# Minibinder variants against a plasmid replication, integration and excision activator

The target was the plasmid replication, integration and excision activator from Pseudonocardiales.

Target sequence: MAVPRGTRFEIEHDVVFPEGAAIVGPVTPDMEYVSNEDKARGKQPKQKIDEQTGLPQWKVTVTDPSAEKDRDKSVTVTLLDRVQPVPPPAVMQGFDFRPVLFEGLTVEPRVMGEKFKYQGWALRATGMREPKGATNSRPTQNKGAGQGSSEQKAA

Starting binder sequence: LAELRALLQDLLEILELQKDQINLEEALADIAEIERLLAAGDPAEQRRFITDYFRRSRKKDARYRRRFNQ

Structure prediction before any mutation:
């Protein structure tokens, strides 16, 4: 007996990510698949639209900071927004790690896995923002006690 | 309500496909509790169960991968 898919359970960010969440990599549009045969006929992929909200779908990879060694704790969050969501800033220059708090988070039950099936969850959100207390972790370089003309090419 | 029925259907599917590779006693207990909660019809209890199940399922995924990969 089939149950309709698309049932979404509203859930708090802290329940899904009790030790916080961080975005790794870019927010990208979630594109439909287009076969090579259809591409040869000039068909172009379109961004998926969420049928329940009518909003374009985007995706972002999220890792749990507590899973530093196990990259299999990375999950994809689908973002629902008419325009491309802008992720919070990175914690430091050159380190693509962006702490995030997801807004409007839902989970949908899904059986996942290839040979070993397990209970998984599709994650969706409608917004992103900085977690509380994350606004000041920008490196404050430039604390130049050294001054004068240190601009030469020191070797 | 509908979220809990979807979870029940997922658990029944996993049970059919992989009962030799899962903790059968735990799976049957979860299924029985979900059926009880659906019959009782209390949305607050149902939300609490889904939330608690979600937390447990995340912990199982981590332990399962470590044991399986050795």
């Amino acid at each position: 007996m089939a149950v309709p898919r698309g049932t979404r359970f509203e859930i708090e960010h802290d329940v899904v990510f009790p030790e916080g969440a961080a975005i790794v990599g870019p927010v990208t549009p979630d594109m439909e698949y287009v076969s090579n045969e259809d591409k040869a006929r000039g068909k172009q992929p379109k961004q998926k639209i969420d049928e329940q909200t009518g909003l374009p779908q985007w995706k972002v990879t999220v890792t749990d900071p507590s899973a530093e060694k196990d990259r299999d704790k990375s999950v994809t969050v689908t973002l629902l927004d008419r325009v491309q969501p802008v992720p919070p800033p990175a914690v430091m220059q050159g380190f693509d790690f962006r702490p995030v708090l997801f807004e409007g988070l839902t989970v949908e039950p899904r059986v996942m896995g290839e040979k070993f099936k397990y209970q998984g969850w599709a994650l969706r959100a409608t917004g992103m923002r900085e977690p509380k207390g994350a606004t000041n972790s920008r490196p404050t370089q430039n604390k130049g006690a050294g001054q004068g003309s240190s601009e030469q090419k020191a070797a | 309500l509908a979220e809990l029925r979807a979870l029940l259907q997922d658990l029944l599917e996993i049970l059919e496909l992989q009962k030799d590779q899962i903790n059968l006693e735990e799976a049957l207990a979860d299924i029985a509790e979900i059926e009880r909660l659906l019959a009782a019809g209390d949305p607050a209890e149902q939300r609490r169960f889904i939330t608690d199940y979600f937390r447990r399922s995340r912990k199982k995924d981590a332990r399962y991968r470590r044991r399986f990969n050795q």

All structures and binding effects here were computed rather than measured, and may be mistaken.

## 1. F54W

Binder F54, on helix 3, sat in a hydrophobic patch formed by target I11, V15, V16, V107 and W121. With tryptophan there, predicted affinity was far lower than for the starting design, which remained the reference. The model could not place the variant reliably, perhaps because the larger ring did not fit the patch.

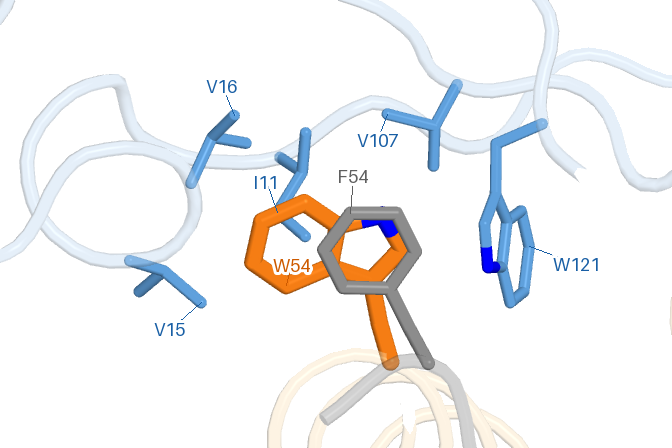
F54W beside target I11, V15, V16, V107 and W121, with the old side chain gray, the new one orange and target residues blue. Dashes in these pictures mark polar contacts in a single prediction; some don't hold up in repeat predictions, and the text doesn't count them.

## 2. A2L

Binder A2, at the start of helix 1, only grazed target T7. A change to leucine left predicted affinity about the same and was not kept. The leucine merely brushed target F9, suggesting that this position was too peripheral to bury a larger side chain.

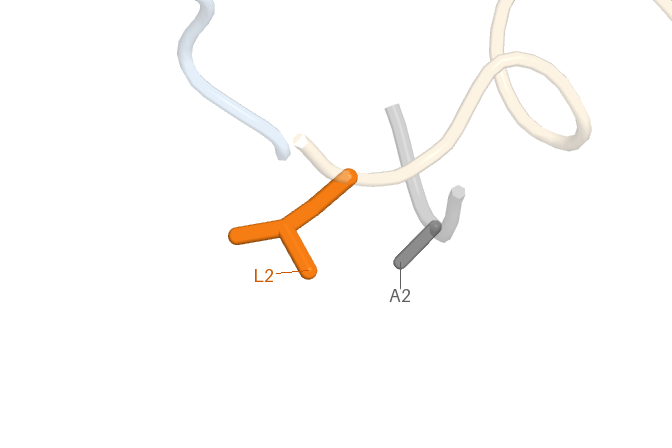
A2L, with the old binder laid onto the new pose and no target residue near enough to draw.

## 3. R47Q

On helix 3, binder R47 lay against target F9 and hydrogen-bonded to the backbone of target E10. The glutamine design was about as likely to bind, by the model, and the reference stood. Q47 kept the hydrogen bond but left F9, so arginine's charge and reach seemed dispensable.

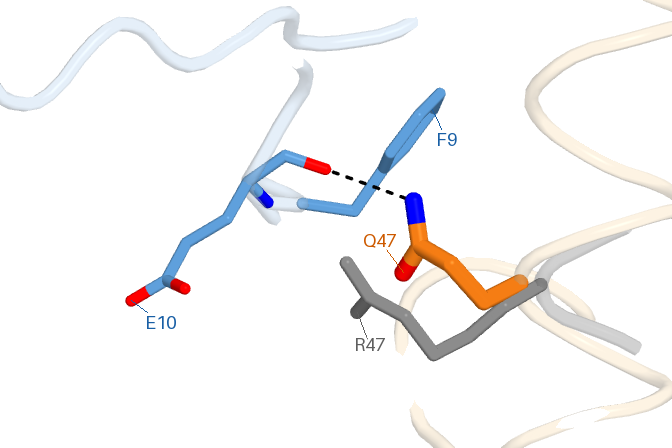
R47Q with target F9 and E10.

## 4. D10N, R47Q and R65F

Binder D10, on helix 1, touched target P109, R110, V111 and Q119, hydrogen-bonding to Q119 and the R110 backbone. On helix 3, R47 met target F9 and E10, while R65 skimmed target D72 and Y118. The triple change was level with the reference by the score and was dropped.

N10 held only target V111 and Q119, and Q47 kept its backbone bond. F65 settled against target F116 and Y118 as binder F68 lost F116, so gains and losses may have cancelled.

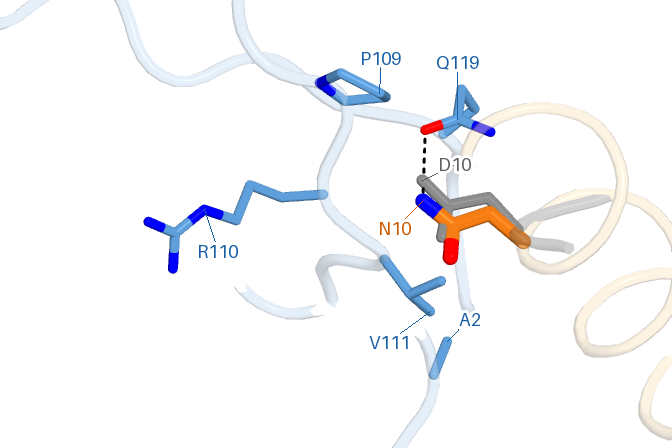
D10N with target P109, R110, V111 and Q119.

## 5. L7T and Q18L

Both changes lay on helix 1. Binder L7 rested on target P109, Q119 and W121, while Q18 touched target F116 and K117 and hydrogen-bonded to the K117 backbone. The design was predicted to bind more weakly and was set aside. No dependable pose emerged. Losing either leucine's bulk or glutamine's hydrogen bond could have mattered in this binding arrangement.

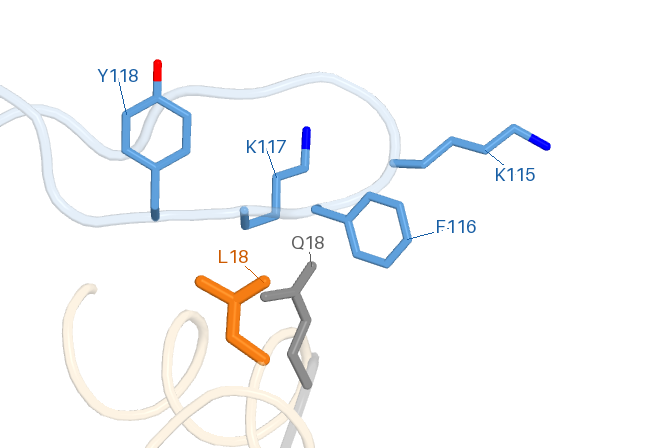
Q18L laid onto the earlier design's pose, near target K115, F116, K117 and Y118.

## 6. A6M and I14T

On helix 1, binder A6 made glancing contact with target V3, T7 and P109, and I14 nestled against target V111, Y118 and Q119. By the model, the pair of changes made binding far less likely, leaving the reference in place. The pose was uncertain. Smaller, polar threonine may have covered I14's site poorly, though methionine could also have crowded the interface.

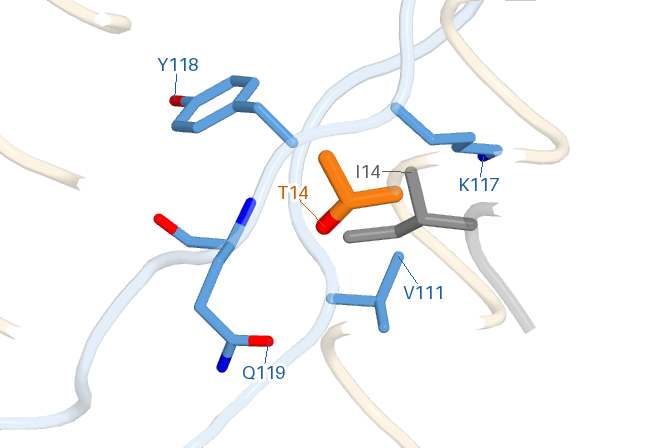
I14T laid onto the earlier design's pose, near target V111, K117, Y118 and Q119.

## 7. L1N, A6G and D61E

Binder L1, in the N-terminal loop, had no stable target contact. A6 lay lightly against target V3, T7 and P109, and D61, on helix 3, touched target Y118. This design was predicted to bind far more tightly and became the reference, carrying all three changes forward.

The pose shifted. N1 stayed free, binder G6 made a backbone hydrogen bond to target T7, and E61 reached target G120 as well as Y118. Binder L4 and L7 moved onto target F9, with L7 leaving target Q119 and W121, and binder E3 traded target T7 for a bond to the target E10 backbone. Glycine's small size and glutamate's extra reach may have allowed the new seating, but no change was tested alone.

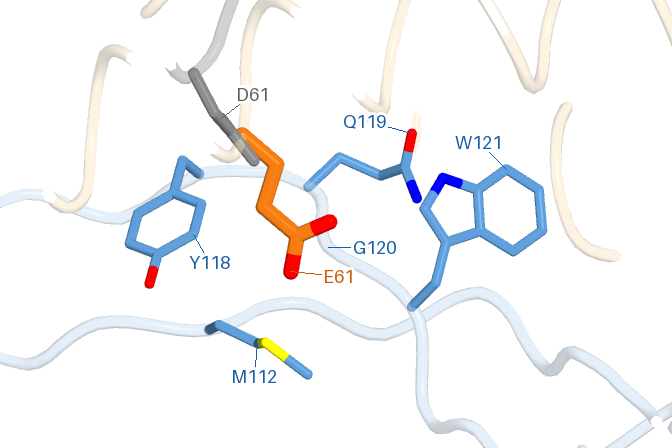
D61E with target M112, Y118, Q119, G120 and W121.

## 8. S57F and E61D

On helix 3, binder S57 hydrogen-bonded to target W121, and E61 lay across target Y118 and G120. The design was inferior by the score, and neither change was kept. F57 leaned on target Q119 and W121 without the hydrogen bond, D61 had no lasting contact, and binder R58 came away from W121. Either the bulky ring or the shorter acid could have been responsible.

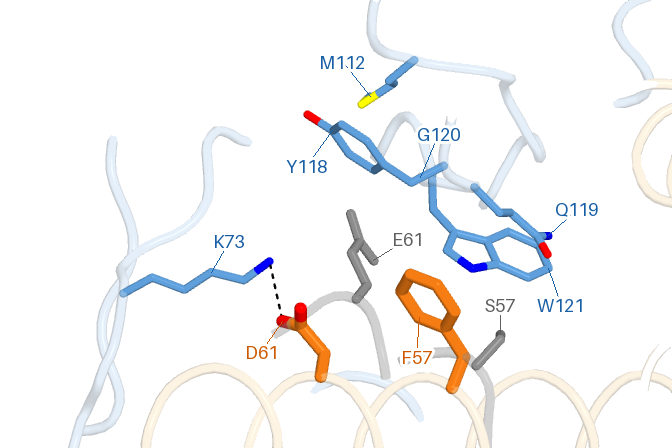
S57F and E61D with target Y118, Q119, G120 and W121.

## 9. Y64N and F68Y

Near the end of helix 3, binder Y64 touched target Y118 and F68 touched target F116. Predicted affinity hardly moved when both were changed, so the reference stayed. N64 still met Y118, while Y68 only grazed that residue. These outlying aromatic contacts probably contributed little.

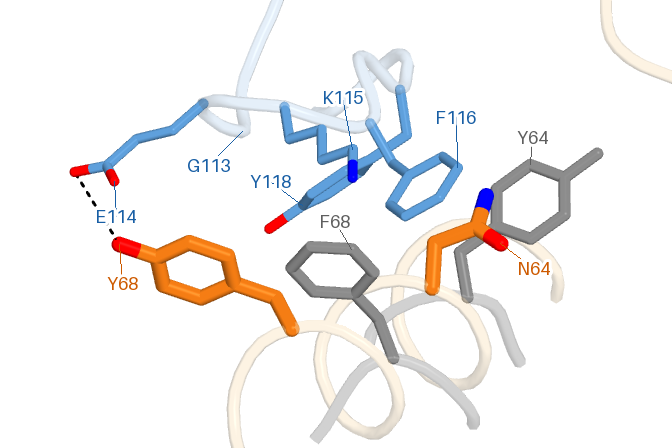
Y64N and F68Y with target G113, E114, K115, F116 and Y118.

## 10. E61I

Isoleucine replaced binder E61, which had contacted target Y118 and G120. Predicted affinity was far lower, and glutamate was retained. I61 touched target Y118 and Q119 but not G120. Over on helix 1, binder L4 lost target F9, and E3 and D10 lost their bonds to the target backbone. A long, flexible, polar side chain at 61 may have supported the whole pose in a way that a branched hydrophobic one could not.

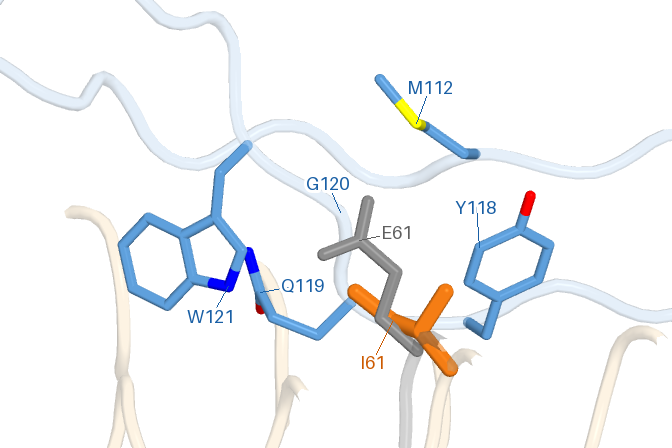
E61I with target M112, Y118, Q119, G120 and W121.

## 11. L11W

Binder L11, on helix 1, was tucked against target P109 and W121. The tryptophan design was far less likely to bind, by the model, and was discarded. W11 made only faint contact with target Q119, and binder E3, L4 and G6 lost contacts with target E10, F9 and T7, respectively. The ring was probably too large for leucine's space and displaced the helix.

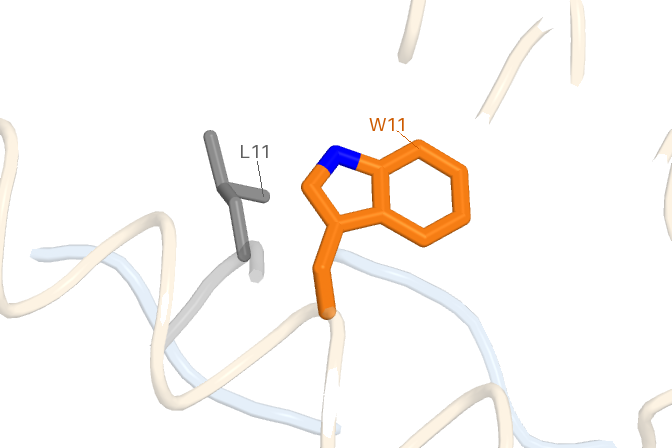
L11W, with the old binder laid onto the new pose and no target residue close enough to show.

## 12. L7T and L24R

In the reference, binder L7 touched target T7, F9 and P109, while L24, on helix 2, had no persistent target contact. The design was superior by the score and became the reference with both changes.

Binder T7 rested on target F9, and R24 remained off the interface. Binder E3 gained packing against target E10, while binder G6 lost its bond to target T7. These contacts did not clearly explain the gain. L7T may have been easier to accommodate than in design 5 because position 7 no longer covered target W121.

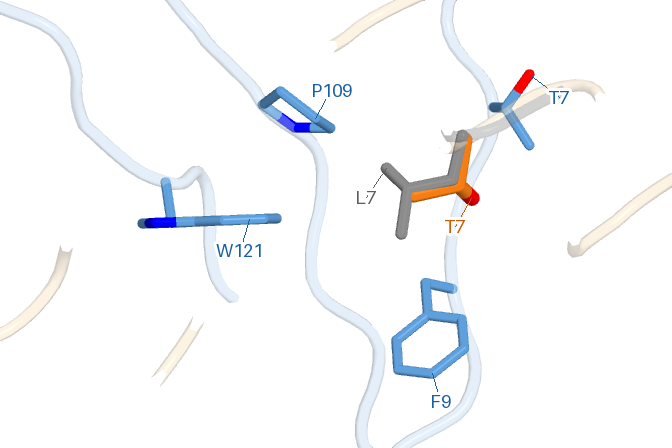
Binder change L7T with target T7, F9, P109 and W121.

## 13. I14F, F54L and R66K

Binder I14 contacted target P109, R110, V111 and Q119. On helix 3, F54 filled its hydrophobic patch and R66 just reached target D72. Together the changes were predicted to make binding far weaker, and none was adopted.

F14 lost target P109, L54 lost target I11 and V15, and K66 had no regular partner. An underfilled patch was a plausible cause, which with design 1 would suggest a site sized for phenylalanine, but I14F could also have contributed.

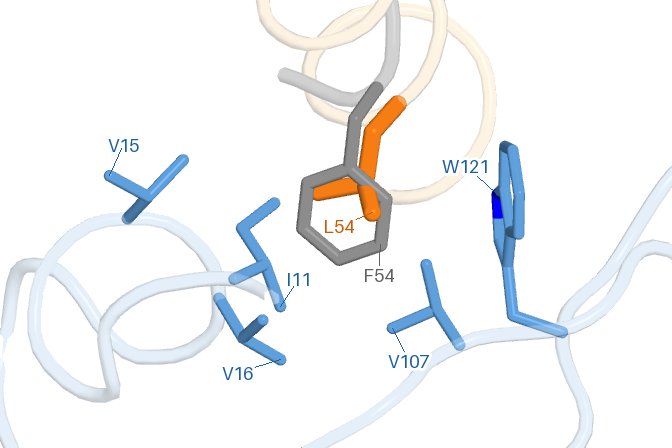
F54L with target I11, V15, V16, V107 and W121.

## 14. G6A, D10N and Q18N

Along helix 1, binder G6 brushed target T7, and D10 touched target R5 and hydrogen-bonded to the side chain and backbone of target T7. Q18 skimmed target V111, Y118 and Q119. By the score, this design was far inferior, and the reference held.

A6 pressed against target T7, N10 lost both hydrogen bonds, and N18 only grazed target V111. Binder E3 also stopped packing against target F9 and E10. The added methyl group and the missing bonds may have unsettled helix 1, though their effects could not be separated.

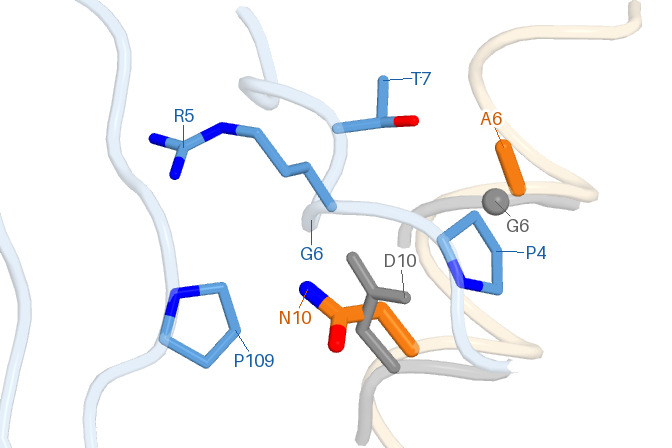
Binder changes G6A and D10N with target P4, R5, G6, T7 and P109.

## 15. Q18L

Binder Q18, only loosely in touch with target V111, Y118 and Q119, became leucine. Predicted affinity was higher, and this design took over as the reference. L18 packed against target K117, Y118 and Q119, and binder Y53 gained packing with Q119.

Leucine probably suited the aromatic ring and aliphatic side-chain segments there. Unlike in design 5, glutamine had no backbone hydrogen bond to give up, which illustrated how the value of a change can depend on the pose.

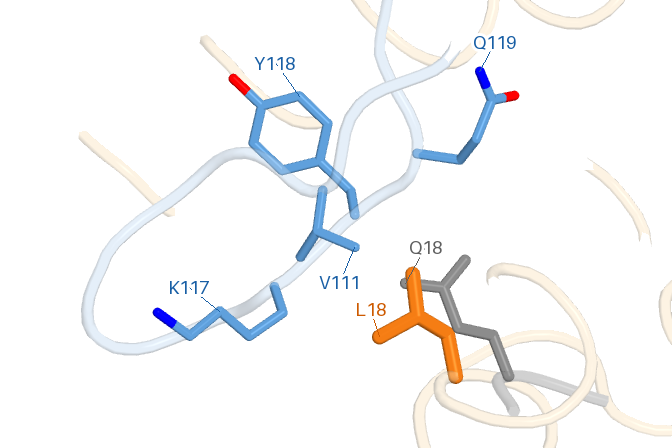
Q18L with target V111, K117, Y118 and Q119.

## 16. E3D and D10L

Binder E3 touched target F9 and E10 and bonded to the E10 backbone, which put two negative charges close together. D10 hydrogen-bonded to target T7 and touched target P109. The design was predicted to bind about as tightly as the reference and was not kept.

D3 moved to target G6, and L10 lay on target T7 and P109. Binder T7 left target F9 and bonded to the backbone of target T7. That bond and leucine's packing may have offset the lost interactions.

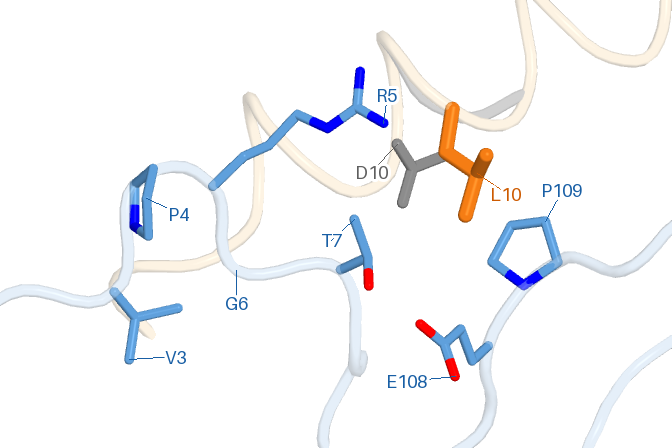
D10L with target R5, G6, T7, E108 and P109.

## 17. D10N and I14Y

Binder D10 was hydrogen-bonded to target T7 and lay on target P109, while I14 sat against target P109, R110, V111 and Q119. The model rated the double change less likely to bind, so the reference was unchanged. Y14 kept the same partners, whereas N10 lost its hydrogen bonds and made only slight contacts. Unlike leucine in design 16, asparagine offered little packing in return, a possible cause, though tyrosine's bulk could not be excluded.

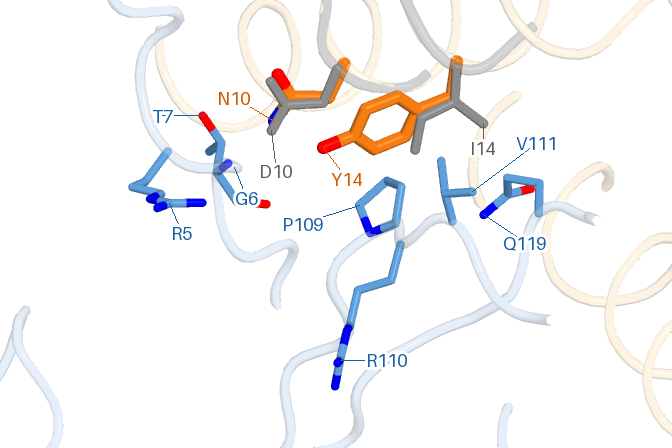
D10N and I14Y with target T7, P109, R110, V111 and Q119.

## The best design and what the predictions favored

Design 15 was the best overall, with a confidently modelled interface and far higher predicted affinity than the start. It carried L1N, A6G, L7T, Q18L, L24R and D61E.

Final binder sequence: NAELRGTLQDLLEILELLKDQINREEALADIAEIERLLAAGDPAEQRRFITDYFRRSRKKEARYRRRFNQ

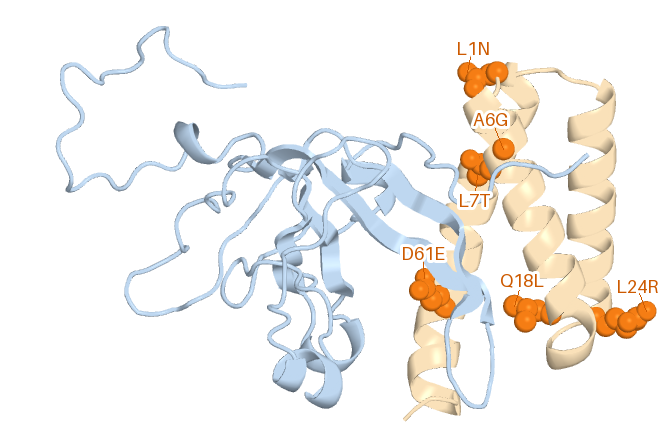
The final complex, with the target pale blue, the binder pale orange and side chains that differ from the start as orange spheres.

The predictions favored a binder that covered the target's hydrophobic surface with closely sized side chains from helices 1 and 3. These were phenylalanine at 54 in the patch around target V16, V107 and W121, leucine at 11 against target P109 and W121, isoleucine at 14 beside target V111 and, in the shifted pose, leucine at 18 against target K117 to Q119.

Around that core, they favored glutamate at 61, reaching target Y118 and G120. Evidence from combined changes also pointed to glycine at 6, serine at 57 to hydrogen-bond with target W121, and a residue at 10 that either bonded to target T7 or packed against it. Binder positions 2, 47, 64, 65 and 68 tolerated the substitutions tried.

The clearest things to avoid, by the model, were tryptophan at 11 or 54 and isoleucine at 61. Less certainly, the predictions also disfavored shrinking F54, making I14 polar or aromatic, placing a large ring at 57 and, in the shifted pose, using asparagine at 10.